A phenylalanine sits on a helix beside a pair of acidic loop residues in the ribosome-associated translation inhibitor RaiA from Candidatus Doudnabacteria, the target of this antibody Fv. All structures and effects described here were predicted, and none rests on a binding measurement.

Target sequence: MKIAIKGTNLQLTSSIKQYVEEKVGNLDKYLKHVIEAKVELEKDRHHHTGDVMRAEVMLVLGSKILRADASSEDIFASVDLVIPKLKEQISKFKDKRETLKRRGARSAKKKF

Starting Fv, numbered sequentially along each chain: VH: QVQLQESGPGLVAPSQSLSITCTVSGFSLTDYGVNWVRQPPGKGLEWLGMISFNGKLYYNSALKSRLSISKDNSKSQVFLKMNSLHTDDTARYYCARFSYPGPAYWGQGTTLTVSS VL: DIVLTQSPASLSASVGETVTITCRASGNVYNELAWYQQKQGKSPQLLVYYASRLGDGVPSRFSGSGSGTQYSLKINSLQPEDFGSYYCQHLASNPWTFGGGTKLEIK

The predicted pose of the binder on its target:
């Protein structure tokens, strides 16, 4: 998949880029045909402590988008927290797609 | 358990080429990148380069013209090749997995001596 | 390339003392700074990452601090096992360079 990373109030260092590419890139194992992953990494400009580091990942699947975000004190930890949320979204997407295939097949059969 | 182990020729003549193999276990090279670091005797550490999980290559710019990193995912092996060796290339060579935010894992290293 | 300058290059201290080692970067490394301990004849071991976070199993007498171009490793109440060499490394940009090292010896 193609991975695009945007930073807001946060410098995108080579270690951050590599970590995101590893964690998000490994989602190919769970969902094939992802066109692009759009990753936004942000530091909260109004707070100095607590969960000020936010990660958001959007998986683009043609007309469908799967999205999750997470915040913590550490941008690497925020990326880690997003991954299981996206895996849950992927699981739900696969289940819904399988259900629609069965409904579509029954509908086509009824027309004939 | 994560393990990395280097193996190489030990002694090589100047102007020849080096090939060192890093064999990994406890993780897949399709999940993690591997870095190469060297340490001349009595001196500090020098980062040489890395190969990422998907095969993307990063080299220390000072050595890039002489270095080649590759891997074989099915054999769990990463290869470091260096051409045009000098006596200054005498060092202990390490392979390592740097995992943010997790712990770094290092091999024991293998010594290369470049001598006539 | 970002150059890391460690100070001091060597120091002697007694068990129970507190020491501080510094690492100055030639440009901003955005807290992408790690500290390693290397004992004679052994591989480096991670102590600190992201400037101030302790690696797994690292004693709390070790602490990292700093930002921008100035970073420090502090070792409270030195133990016999703490003697050896210490290196900083940045991971902000290619190449991921190391500092020149600090040798910590028993007085």

That phenylalanine, target F76, initially met heavy-chain Y100 and P101 and light-chain Y50. The light chain also held target S14 and S15 at the start of another helix, while the heavy chain followed that helix past Y19 and E22 to K29. Each candidate was built from and compared with the reference, the best design up to that point.

Binding was modelled for heavy-chain D31L, Y32L and P101L with light-chain L91M, which together hurt it badly. The complex could not be placed reliably. Heavy-chain D31 had formed a salt bridge with target K29, which leucine cannot do, and P101 had rested against target Y19 and F76, but no single mutation could be blamed.

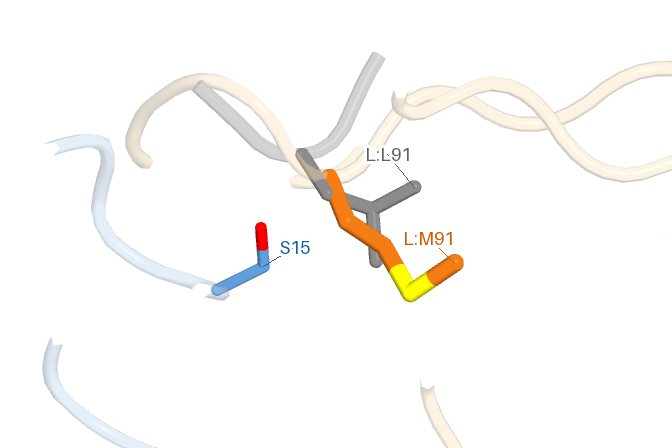
Light-chain L91M near target S15, with the old side chain gray, the new one orange and the target blue. The close-ups each come from a single predicted structure, whose polar contacts are dashed; the text goes by what most predictions agree on, which may be fewer bonds.

Predicted binding strength for the heavy-chain Y32S variant seemed higher than for the reference. Both tyrosine and serine only grazed target E22, so contacts did not explain the gain; perhaps the smaller residue gave CDR-H1 room to settle. Light-chain R53 meanwhile traded its salt bridge from target D74 to E73. This candidate became the reference.

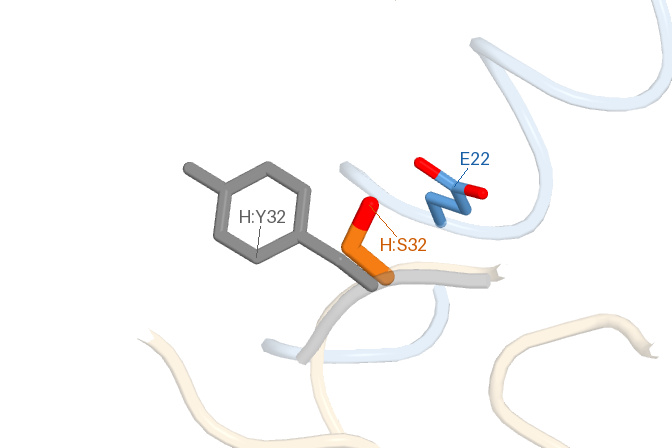
Heavy-chain Y32S near target E22.

Computationally, the candidate carrying light-chain Y30F, R53D, A92I and S93T bound very unfavorably compared with the reference. No dependable structure emerged. Aspartate may have been repelled by target E73, and branched isoleucine may have disturbed the backbone hydrogen bond from light-chain 92 to target S14.

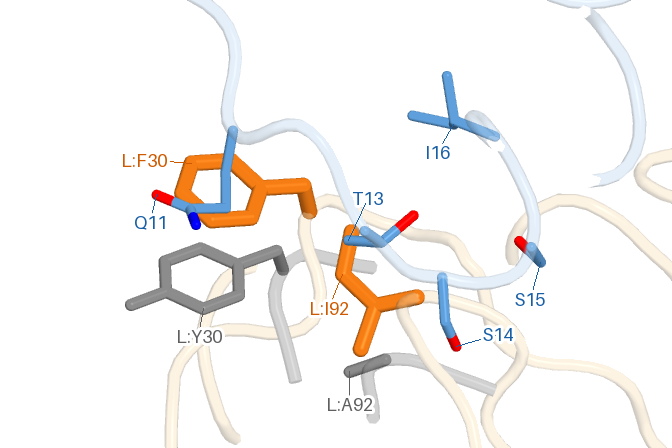
Light-chain Y30F and A92I overlaid on the earlier pose, with target Q11, T13 and S14.

The light-chain N94T variant, set against the reference, was predicted to be an equivalent binder. One small polar side chain replaced another in CDR-L3, and each merely brushed target S14.

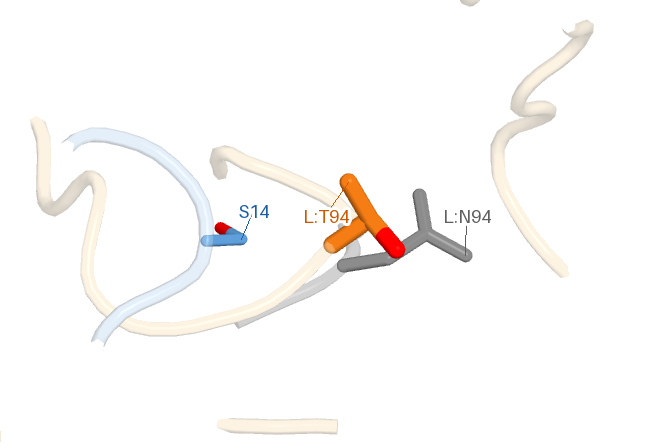
Light-chain N94T near target S14.

The computed call for heavy-chain F53R with light-chain R53G was no change. In CDR-H2, phenylalanine had lain across target E21, E22 and G25; arginine kept the E22 and G25 contacts and added a salt bridge to D28. Light-chain glycine gave up the bridge to target E73, so a gain and a loss may have cancelled. Neither mutation was kept.

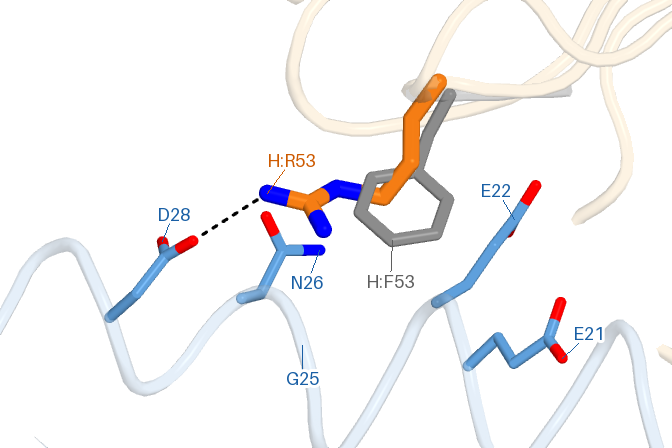
Heavy-chain F53R with target E21, E22, G25 and D28.

Binding was modelled for light-chain Y50F and L91H, which neither helped nor hurt. Phenylalanine met target F76 as tyrosine had, suggesting that the hydroxyl was dispensable. Histidine preserved the hydrogen bonds to target S14 and S15, which came from the binder's backbone.

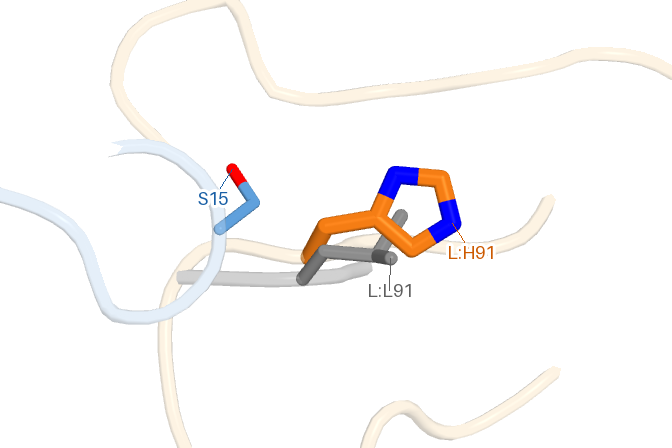
Light-chain L91H near target S15.

Predicted binding strength for heavy-chain F53R with light-chain N94Y seemed much higher than for the reference. Arginine bridged target E21 and D28, a natural fit for this acidic helix face, and heavy-chain N54 gained a hydrogen bond to E21. Tyrosine leaned against target S14, which asparagine had scarcely reached. Neither mutation was tried alone, so they shared the credit, and both entered the reference.

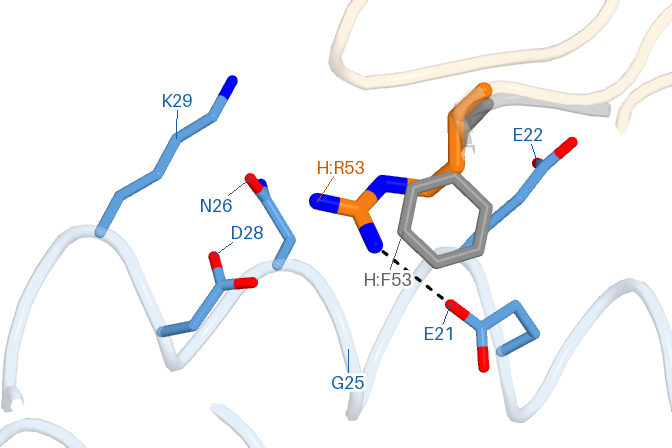
Heavy-chain F53R with target E21, E22, G25 and D28.

Computationally, the candidate carrying heavy-chain D31F bound far less favorably than the reference. The ring touched target N26 and K29 but could not replace the salt bridge to K29. Heavy-chain T30 also lost its hydrogen bond to that lysine, and heavy-chain R53 its bridge to target E21. Charge pairing apparently mattered more here than added bulk.

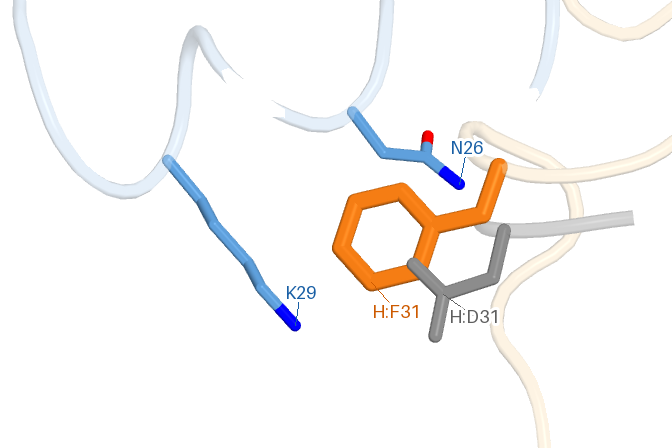
Heavy-chain D31F with target N26 and K29.

The variant with light-chain Y50R and R53Y was expected to bind as well as the reference. The new arginine kept the contact with target F76 and bridged D74, while the old bridge to E73 and light-chain Y49's hydrogen bond to D74 disappeared. Moving the charge within CDR-L2 looked like an even trade.

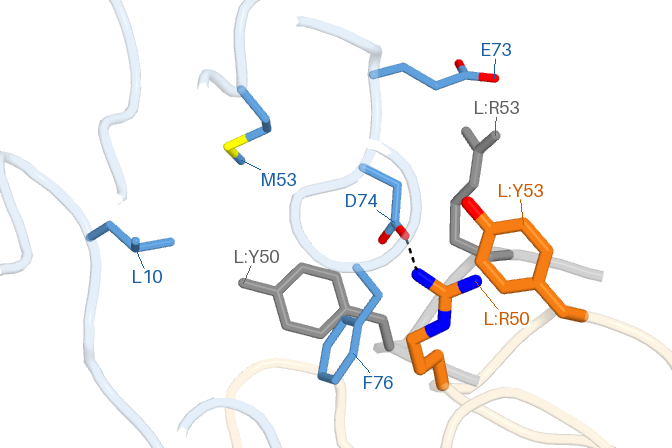
Light-chain Y50R and R53Y with target E73, D74 and F76.

The computed call for heavy-chain R53G and Y58H with light-chain E32L and A92P was a large loss. The binding geometry was left uncertain. Glycine could not bridge target E21 and D28, leucine could not keep glutamate's hydrogen bonds to target T13 and S15, and proline may have distorted the backbone facing target S14. Any of these could have contributed.

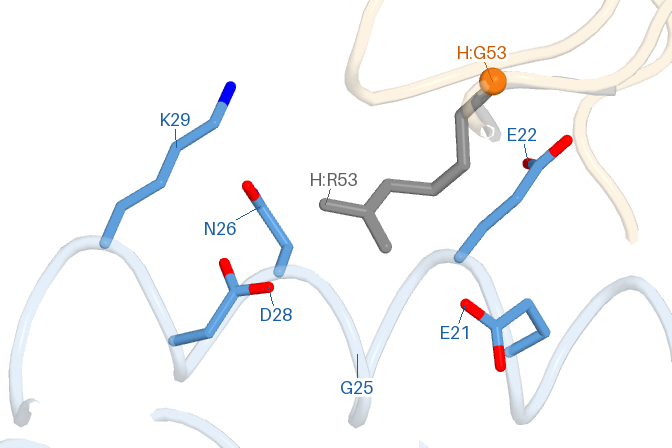
Heavy-chain R53G overlaid on the earlier pose, with target E21, E22 and D28.

Binding was modelled for light-chain A92S, which made no real difference. The hydrogen bonds to target S14 persisted, plausibly because they used the binder's backbone and serine was small enough to leave it undisturbed.

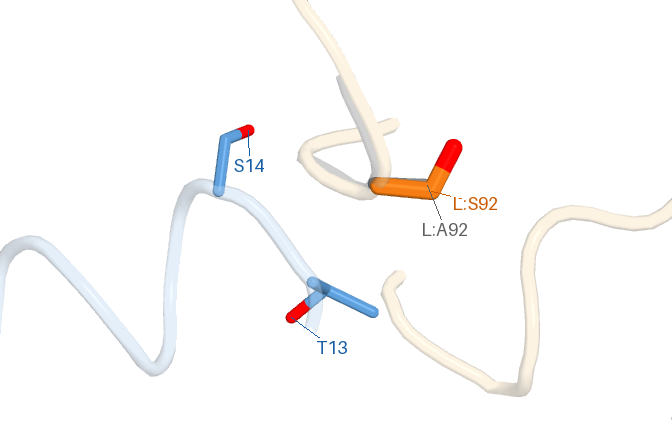
Light-chain A92S with target T13 and S14.

Predicted binding strength for heavy-chain Y58W with light-chain E32D, Y49D and R53L seemed far lower than for the reference. Light-chain D32 still hydrogen-bonded to target T13 and S15, but the hydrogen bond to target D74 and the bridge to E73 vanished. Tryptophan found no lasting contact, and the binder shifted. Making the light chain more negative beside an acidic loop may have contributed.

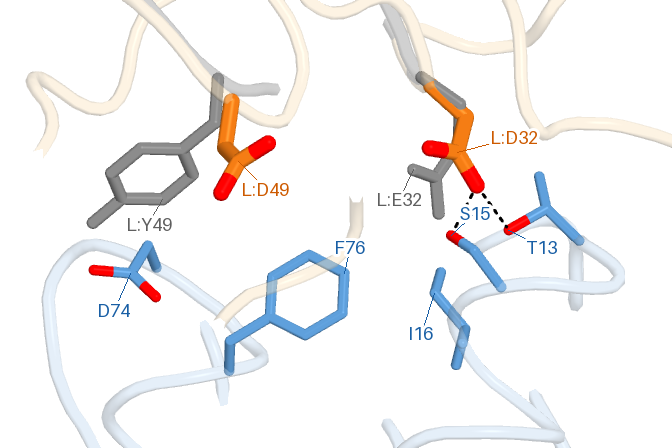
Light-chain E32D and Y49D with target T13, S15 and D74.

Computationally, the candidate carrying light-chain Y49F and S93H bound unfavorably compared with the reference. Histidine kept the backbone bond to target S14, while phenylalanine, in the framework, lost the hydrogen bond to target D74. That bond had been lost harmlessly before, so it was an incomplete explanation. Heavy-chain contacts with target Q18 and E21 also went.

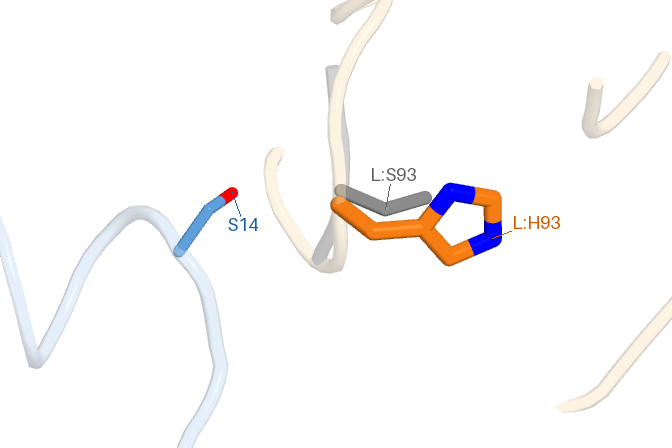
Light-chain S93H near target S14.

The heavy-chain S32P variant, set against the reference, was predicted to be a weaker binder. Proline skimmed target E22 as serine had, but heavy-chain R53 and N54 lost their bonds to target E21. Its rigid backbone may have changed how the neighboring loops sat.

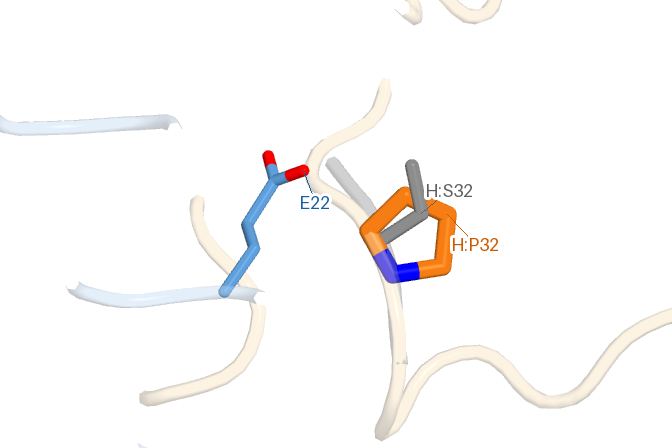
Heavy-chain S32P near target E22.

The computed call for heavy-chain D31E, Y100K and P103L with light-chain E32Q was a gain. The longer glutamate kept the bridge to target K29 and also engaged N26. Glutamine retained the hydrogen bond to target S15, dropped the one to T13 and reached F76. Lysine surrendered tyrosine's contact with target F76 and backbone bond to Y19, but heavy-chain F98 now lay against Y19. Position 103 stayed clear of the target. All were carried into the reference, their separate contributions unknown.

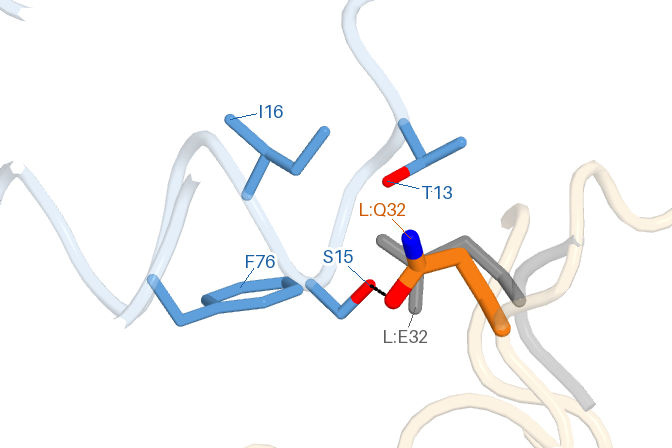
Light-chain E32Q with target T13, S15 and F76.

Binding was modelled for heavy-chain F98H, K100I and P101V with light-chain Y30I, which hurt it severely. No trustworthy arrangement was found. Heavy-chain F98 had covered target S15, Q18 and Y19, heavy-chain P101 had met Y19 and F76, and light-chain Y30 had covered Q11 and T13. Altering these rings together probably spoiled the fit.

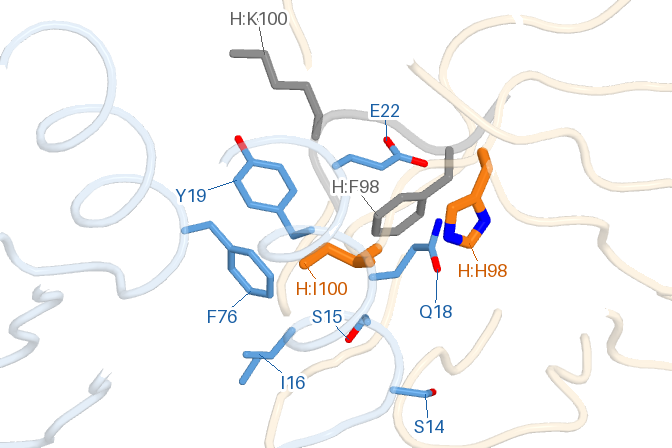
Heavy-chain F98H and K100I overlaid on the earlier pose, with target S15, Q18 and Y19.

Predicted binding strength for heavy-chain S52T with light-chain Y50D seemed level with the reference. Threonine, like serine, hardly reached target Q18. Aspartate kept tyrosine's contact with target F76 but put a negative charge near D74, and the contacts did not reveal why this was tolerated.

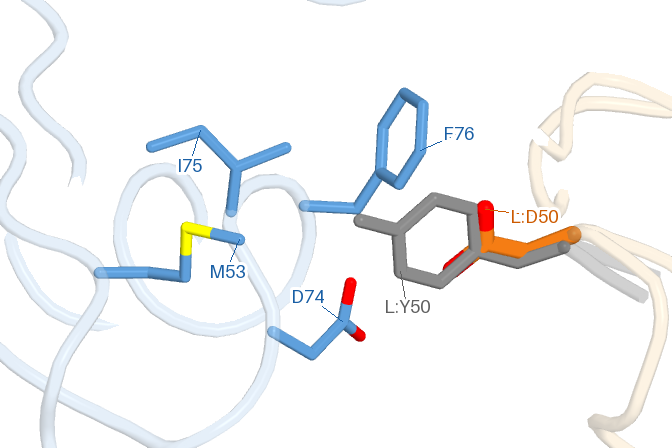
Light-chain Y50D with target D74 and F76.

The best design overall carried heavy-chain D31E, Y32S, F53R, Y100K and P103L with light-chain E32Q and N94Y. It was predicted to bind far better than the start, with a confidently modelled interface.

Final Fv: VH: QVQLQESGPGLVAPSQSLSITCTVSGFSLTESGVNWVRQPPGKGLEWLGMISRNGKLYYNSALKSRLSISKDNSKSQVFLKMNSLHTDDTARYYCARFSKPGLAYWGQGTTLTVSS VL: DIVLTQSPASLSASVGETVTITCRASGNVYNQLAWYQQKQGKSPQLLVYYASRLGDGVPSRFSGSGSGTQYSLKINSLQPEDFGSYYCQHLASYPWTFGGGTKLEIK

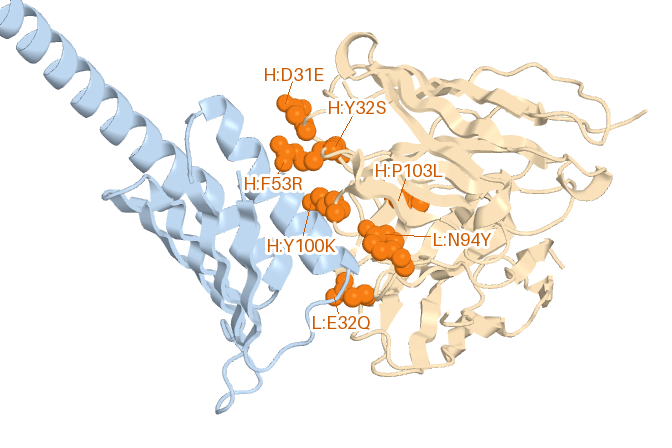
The whole final complex, with the target pale blue, the binder pale orange and side chains that differ from the start as orange spheres.

Along the target's helix, the predictions favored an acid at heavy-chain 31 for K29, a small serine at heavy-chain 32 beside E22, and arginine at heavy-chain 53 for D28, the last in company with light-chain Y94 against target S14. Target Y19 and F76 were served by the nonpolar rings of heavy-chain F98 and P101. Target S14 and S15 called for backbone hydrogen bonds from light-chain 91 to 93, supported by light-chain W96 and a polar side chain at light-chain 32, with light-chain Y30 covering target Q11 and T13. Light-chain 50 was permissive, though the favored designs kept an arginine nearby for target E73 or D74.

The predictions argued against a hydrophobic residue at heavy-chain 31 and proline at heavy-chain 32. Less certainly, since these changes came in groups, they disfavored replacing the CDR-H3 rings at 98 and 101, putting proline or a branched residue at light-chain 92, and stripping the positive charge opposite the target's acidic loop while adding an acid there.